Scientist: The target is a Mut7-C RNAse domain-containing protein from Atribacterota, possibly just one domain of it, and the binder is a 63-residue minibinder.

Target sequence: MRFLADCMLGKLTRWLRILGYDVAYFRNMEDRKLLAIARLEGRILLTKDKALAASGRESAYYVKANSLPEQLLELKQAFGLSFSLPPRCPFCNETLEEISPEEARKNLPLFVALSFTTFRRCPSCQRTFWPGTHWQRIHRLCQEFLGESPSSIQEDFNSG

Starting binder: NEARRRFDRLFNQFVDDMIASGATDYPATEEKMEEFIEENFDDEDLREAFRLELEFFYDTYFD

A model of the two together, with the target as the first chain:
């Protein structure tokens, strides 16, 4: 399941990417082009614009909820989303590459590099990811919002 | 292990306090974060770890 999100859904895009979904995102693209890209690439266009969603028919979905927790639950119910996928970069949509703790130490505090065994990096923006407290809080929020097992997000981060 | 548990408690305390106070972006919290880590950590390595984890959390959780 692949998505394209309109400019009003930036936060939802980042969270879907953390959950492992491929979500294309364009800040300044006209509606016709958004629909054309969605159809060309086999994506479902997520939008807060009801008229755009109607014109897109099966290639578009009107997101009713306004809050992130409700949006994630809405999408789980509408598309049967699974949260067992490896995370993607929330900022670049790239599949993350695994890196060694030795490689991670080059750009991270020793406290971080020595505390974890699994590190990932976005090949586009070079941001490094690890399952620290920041990640654990996001994971708890996913559990609250969706009723998913916390281990599915941690497991996805740790799987290679 | 003790250092990690203390780090996690302090991180969660700070984030809970900022959310409760209505701070919703990283620039608004940065000065308070610097005061907090100066008070609670003597090690610059730990302070930098805190900065990295907080910035990621805010970039992801808030818009």

Where does the binder sit?

Colleague: Its first and third helices lie across a site that includes the target's P109, L110 and F111, and a stretch from F129 to I138. Its tail reaches the target's K11, R14 and W15. Every structure and outcome here is computed, and none rests on a binding measurement.

Scientist: In helix 1, the binder's D16 forms a salt bridge with the target's R137. What does D16E do?

Colleague: The predicted effect is negative. Glutamate keeps the charge but finds no lasting partner, and the binder's neighboring V15 also loses R137. The extra carbon probably puts the charge out of position.

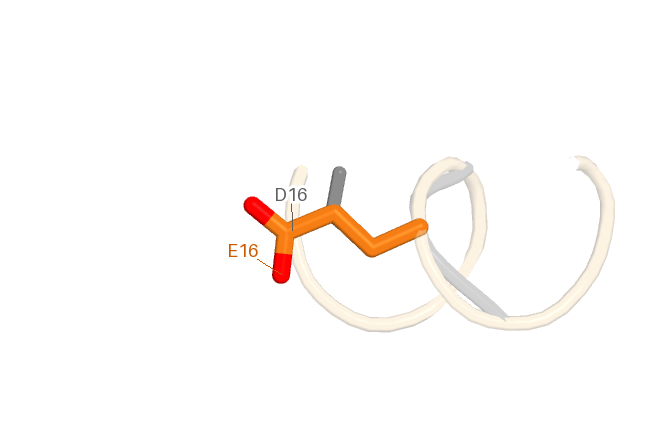
The D16E site, with the old binder overlaid on the new pose and no target residue near enough to draw; close-ups show old side chains gray, new ones orange and target residues blue. In every panel, a dashed line is a polar contact in that particular model; some don't hold up in repeat predictions, and the text doesn't count them.

Scientist: The binder's D45, in helix 3, rests against the target's P109 and L110 and hydrogen-bonds to the backbone of L110 and F111. How does D45L fare?

Colleague: It has a large negative predicted effect, and the binder cannot be placed reliably. Leucine suits oily neighbors but cannot accept hydrogen bonds, which may be what holds this end in place.

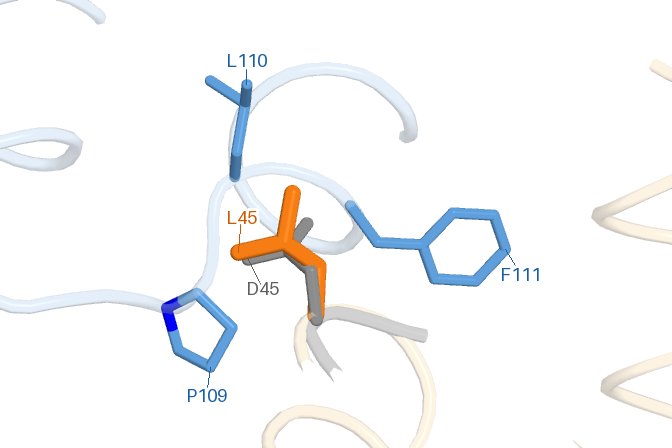
D45L beside the target's P109, L110 and F111.

Scientist: And D45F, putting an aromatic ring where aspartate makes those backbone bonds?

Colleague: Again the predicted effect is strongly negative, with no trustworthy pose. A ring presumably cannot satisfy the backbone NH groups either.

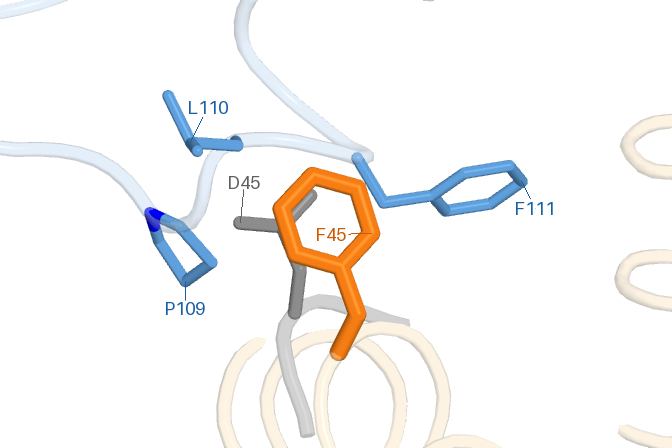
D45F with the target's P109, L110 and F111.

Scientist: Next door, the binder's L46 leans on the target's F111. What about L46S?

Colleague: The prediction is sharply negative, and the binder's placement becomes uncertain. Small, polar serine likely leaves the aromatic ring without nonpolar cover, though the pose is too doubtful to confirm that.

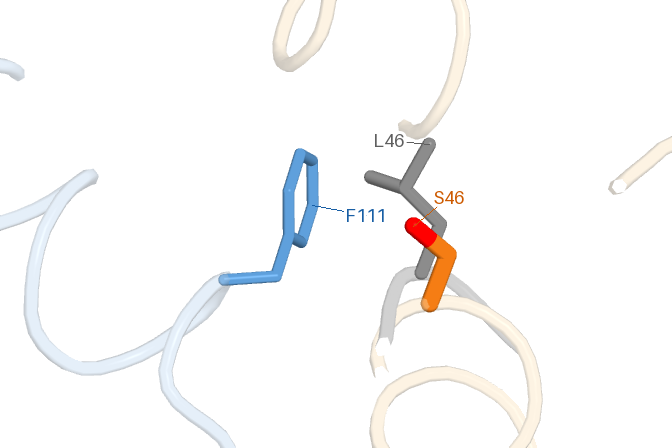
L46S near the target's F111.

Scientist: Further along helix 3, F56 nestles among the target's F91, F129, H134, W135 and I138. What happens with F56E?

Colleague: That has a negative predicted effect. Glutamate touches the target's W130 and hydrogen-bonds to H134, but gives up the other contacts. One polar bond seems a poor exchange for filling a largely hydrophobic pocket.

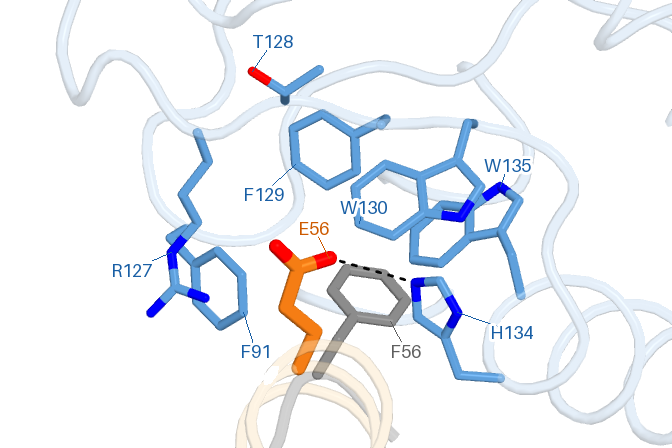
F56E among target residues including F91, F129, W130, H134 and W135.

Scientist: Back in helix 1, N12 hydrogen-bonds to the target's R137. How about N12L?

Colleague: The effect is predicted to be negative. Leucine only grazes the target's T133, R137 and R140, and the binder's V15 slips off R137. That arginine apparently prefers a hydrogen-bond acceptor here.

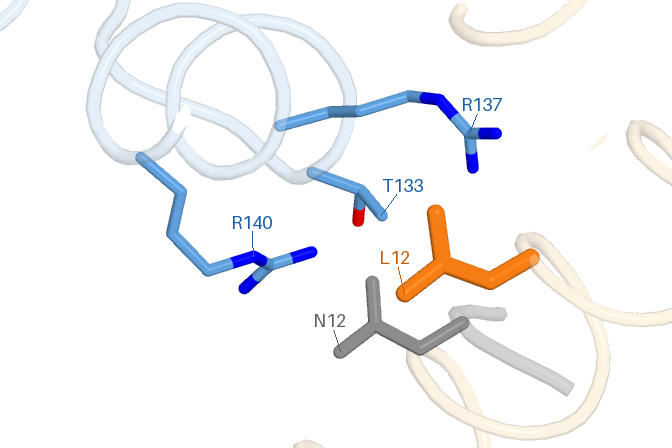
N12L with the target's T133, R137 and R140.

Scientist: The binder's Y26, in helix 2, has no persistent contact with the target. What does Y26R bring?

Colleague: A positive predicted effect, so this variant becomes the current lead. Arginine makes no lasting contact either. Elsewhere, the binder's T60 gains packing against the target's W15, while F56 loses I138. These shifts don't explain the gain, which may come from within the binder.

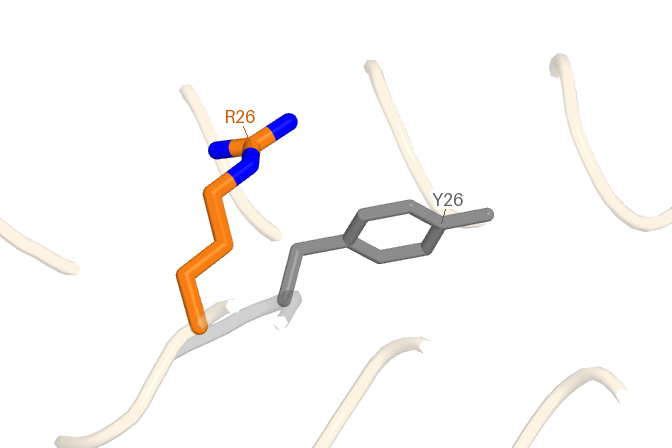
Y26R, with no target residue close enough to appear.

Scientist: In that lead, the tail residue F62 just brushes the target's R14. Does F62I matter?

Colleague: Yes, the prediction is negative. Isoleucine brushes R14 too, but the binder's F57 and T60 both lose the target's I138. Perhaps the ring helps position the end of helix 3; its own target contact explains little.

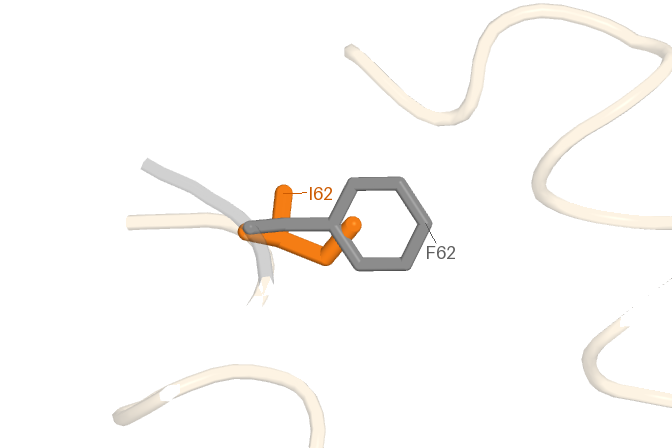
F62I, shown without target residues because none is near enough.

Scientist: The terminal D63 also has only a light contact with the target's R14 in the current lead. What of D63L?

Colleague: The predicted effect is large and negative. Leucine keeps that faint contact, so packing hardly accounts for it. The likelier cause is removing a negative charge near the target's positive K11 and R14, where aspartate forms a salt bridge to R14 in the starting design.

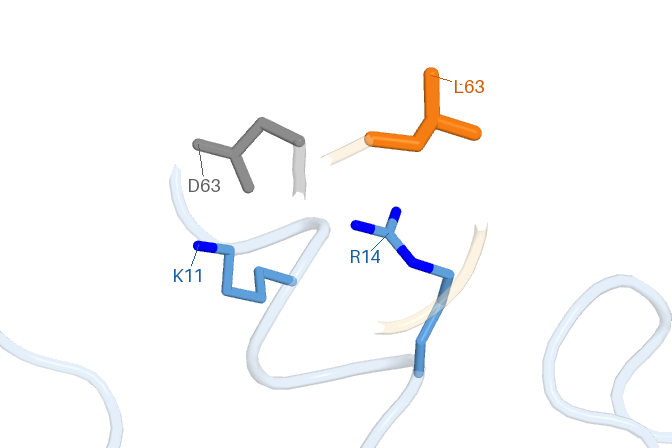
D63L alongside the target's K11 and R14.

Scientist: Near the start of helix 1, A3 skims the target's F111. How does A3L compare?

Colleague: It comes out neutral in the predictions, so the current lead stands. Leucine does settle against F111, but the binder's R4, F7 and L46 already cover that ring, so more packing may add little.

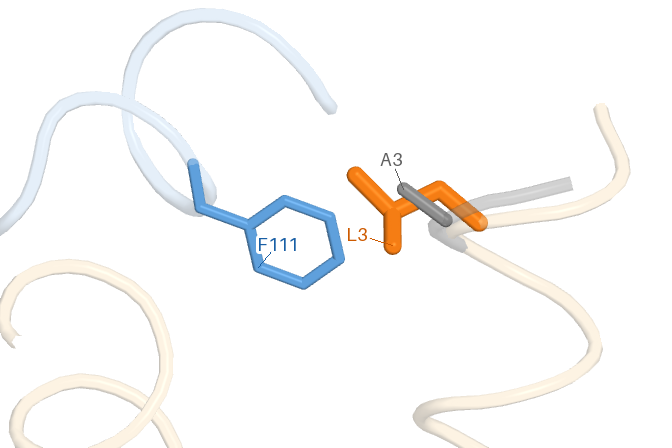
A3L next to the target's F111.

Scientist: In helix 3, E48 lies against the target's P109. What is expected from E48I?

Colleague: Essentially no effect, and it isn't carried forward. Isoleucine keeps the P109 contact. The binder's A49 gains the target's F111, while its Y61 loses W15 and L141. The charge at position 48 looks dispensable.

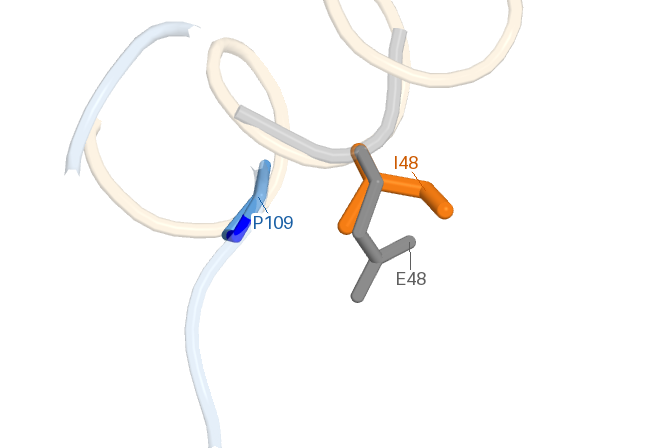
E48I beside the target's P109.

Scientist: What about D45M, with a flexible side chain replacing the aspartate that bonds to the backbone of the target's L110 and F111?

Colleague: Its predicted effect is heavily negative. Methionine fits against P109, L110 and F111, but the backbone hydrogen bonds vanish. With the leucine and phenylalanine variants, this suggests that packing cannot replace them. Aspartate probably caps the free NH groups at the start of that target helix.

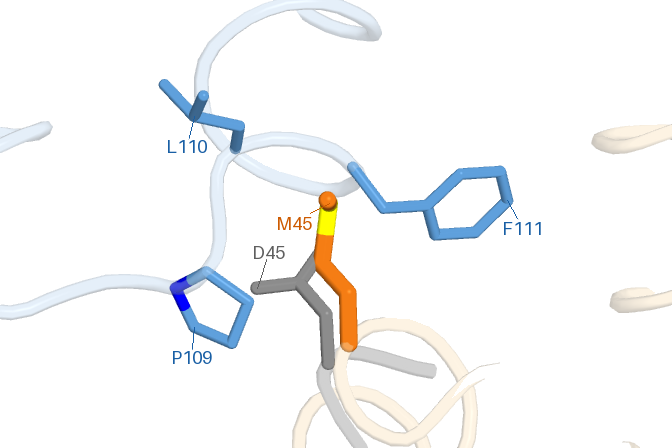
D45M with the target's P109, L110 and F111.

Scientist: In the current lead, F56 contacts the target's F91, F129, H134 and W135. How does F56S do?

Colleague: The computed effect is negative. Serine retains only a slight contact with H134, and the binder's E53 loses its hydrogen bond to that histidine. Since charged and neutral replacements both fall short, the shared problem is probably the missing hydrophobic ring.

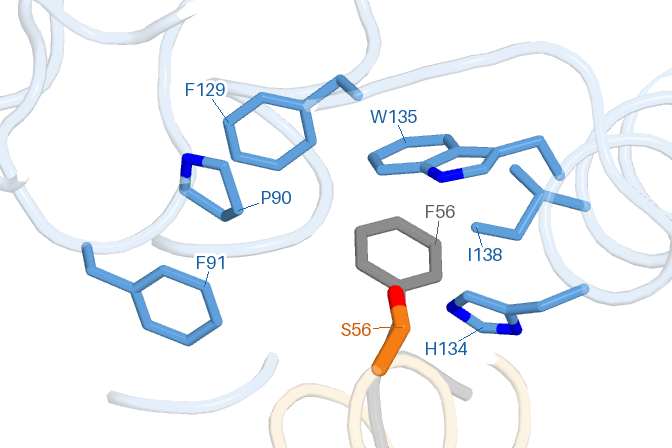
F56S amid target residues including F91, F129, H134 and W135.

Scientist: The binder's R4, in helix 1, lies along the target's F111 and F116 and hydrogen-bonds to S115. What follows from R4W?

Colleague: A strongly negative predicted effect. Tryptophan keeps both phenylalanines and adds the target's F157, but loses the S115 bond. Farther away, the binder's F57 comes off R137 and I138. The rigid ring may shift the binder, whereas arginine offers flexible packing and a polar tip.

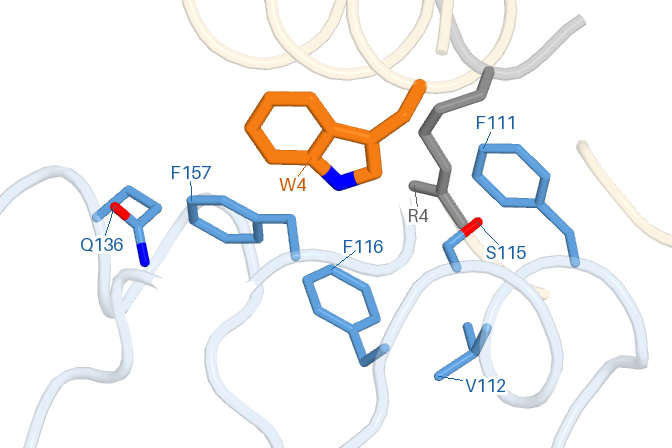
R4W with target residues including F111, S115, F116 and F157.

Scientist: That F57, in helix 3, sits against the target's R137 and I138. And F57Y?

Colleague: The prediction is about unchanged, and the current lead stays. Tyrosine keeps both contacts and also reaches the target's H134. The ring seems to do the work, with the hydroxyl merely tolerated.

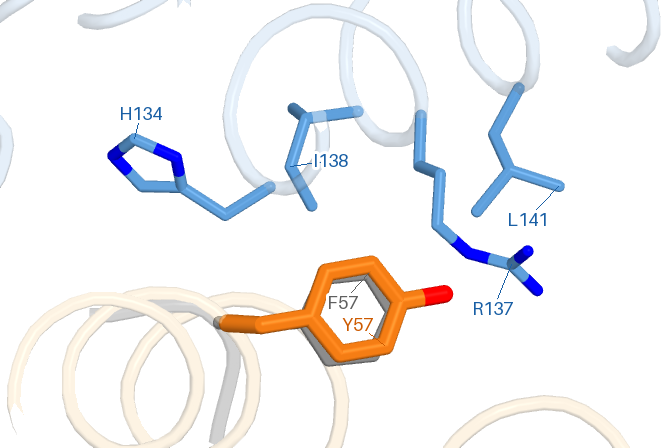
F57Y beside the target's H134, R137, I138 and L141.

Scientist: At the end of helix 3, T60 touches the target's W15 and I138, and its backbone hydrogen-bonds to R14 and W15. What does T60S change?

Colleague: The predicted effect is negative, and by a wide margin. Serine makes only glancing contacts with the target's K11, R14, W15 and H134, and the backbone bonds disappear. Threonine's methyl group probably seats the residue so that those bonds can form.

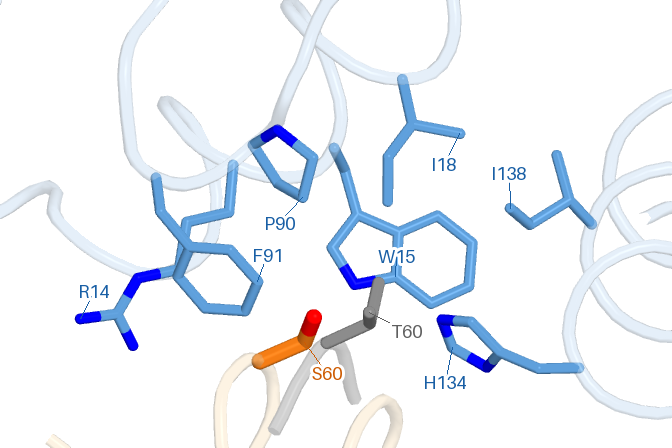
T60S among target residues including R14, W15, H134 and I138.

Scientist: In helix 1, F11 rests on the target's T133 and H134. How does F11Q turn out?

Colleague: Here the predicted effect is positive, and the edit joins the current lead. Glutamine keeps T133 and lets go of H134. The binder's R4 and E53 now hydrogen-bond to T133, while losing their bonds to S115 and H134 respectively, and A49 gains F111. A slimmer, polar side chain may let these polar groups gather around the threonine.

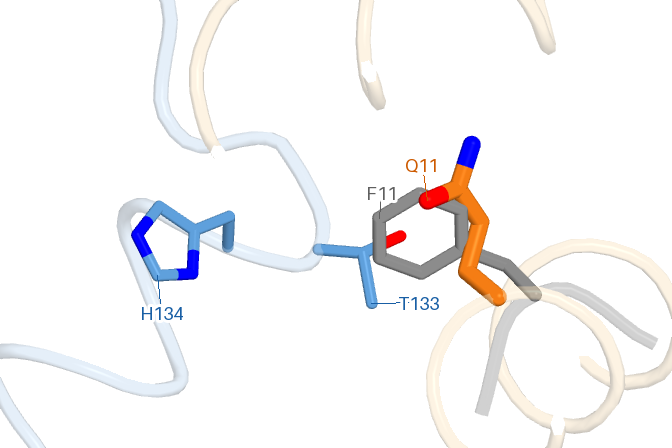
F11Q with the target's T133 and H134.

Scientist: Which design is best overall?

Colleague: The Y26R/F11Q variant, which is predicted to improve on the start and has a confidently modelled interface.

Final binder: NEARRRFDRLQNQFVDDMIASGATDRPATEEKMEEFIEENFDDEDLREAFRLELEFFYDTYFD

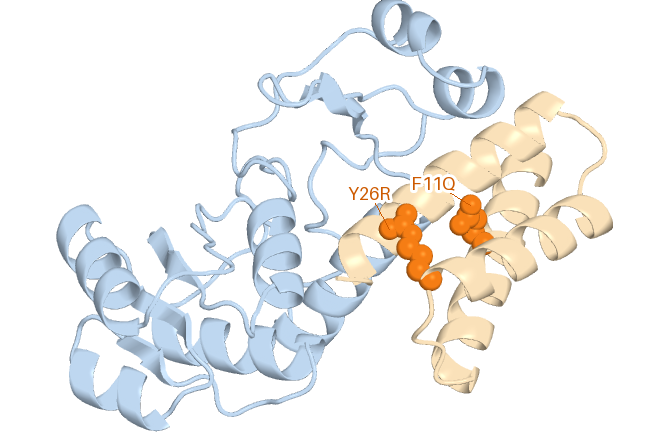
The whole final complex, with the target pale blue, the binder pale orange and the side chains that differ from the start as orange spheres.

Scientist: So what does this target want from a binder?

Colleague: Around the target's L110 and F111, the predictions favor aspartate at binder position 45 for the backbone bonds, leucine at 46 and arginine at 4. In the middle, they favor a hydrophobic ring at 56 for the pocket by F129 and W135, glutamine at 11 beside T133, and asparagine at 12 and aspartate at 16 facing R137. Near the target's R14, they favor threonine at 60, phenylalanine at 62 and an acidic residue at 63. Arginine at 26 is preferred for unclear reasons, and positions 3, 48 and 57 allow some freedom.

The predictions argue against trading hydrogen bonds or charges for hydrophobic bulk, and against shrinking the side chains at 46, 56 and 60. Even a single carbon, added at 16 or removed at 60, is predicted to cost.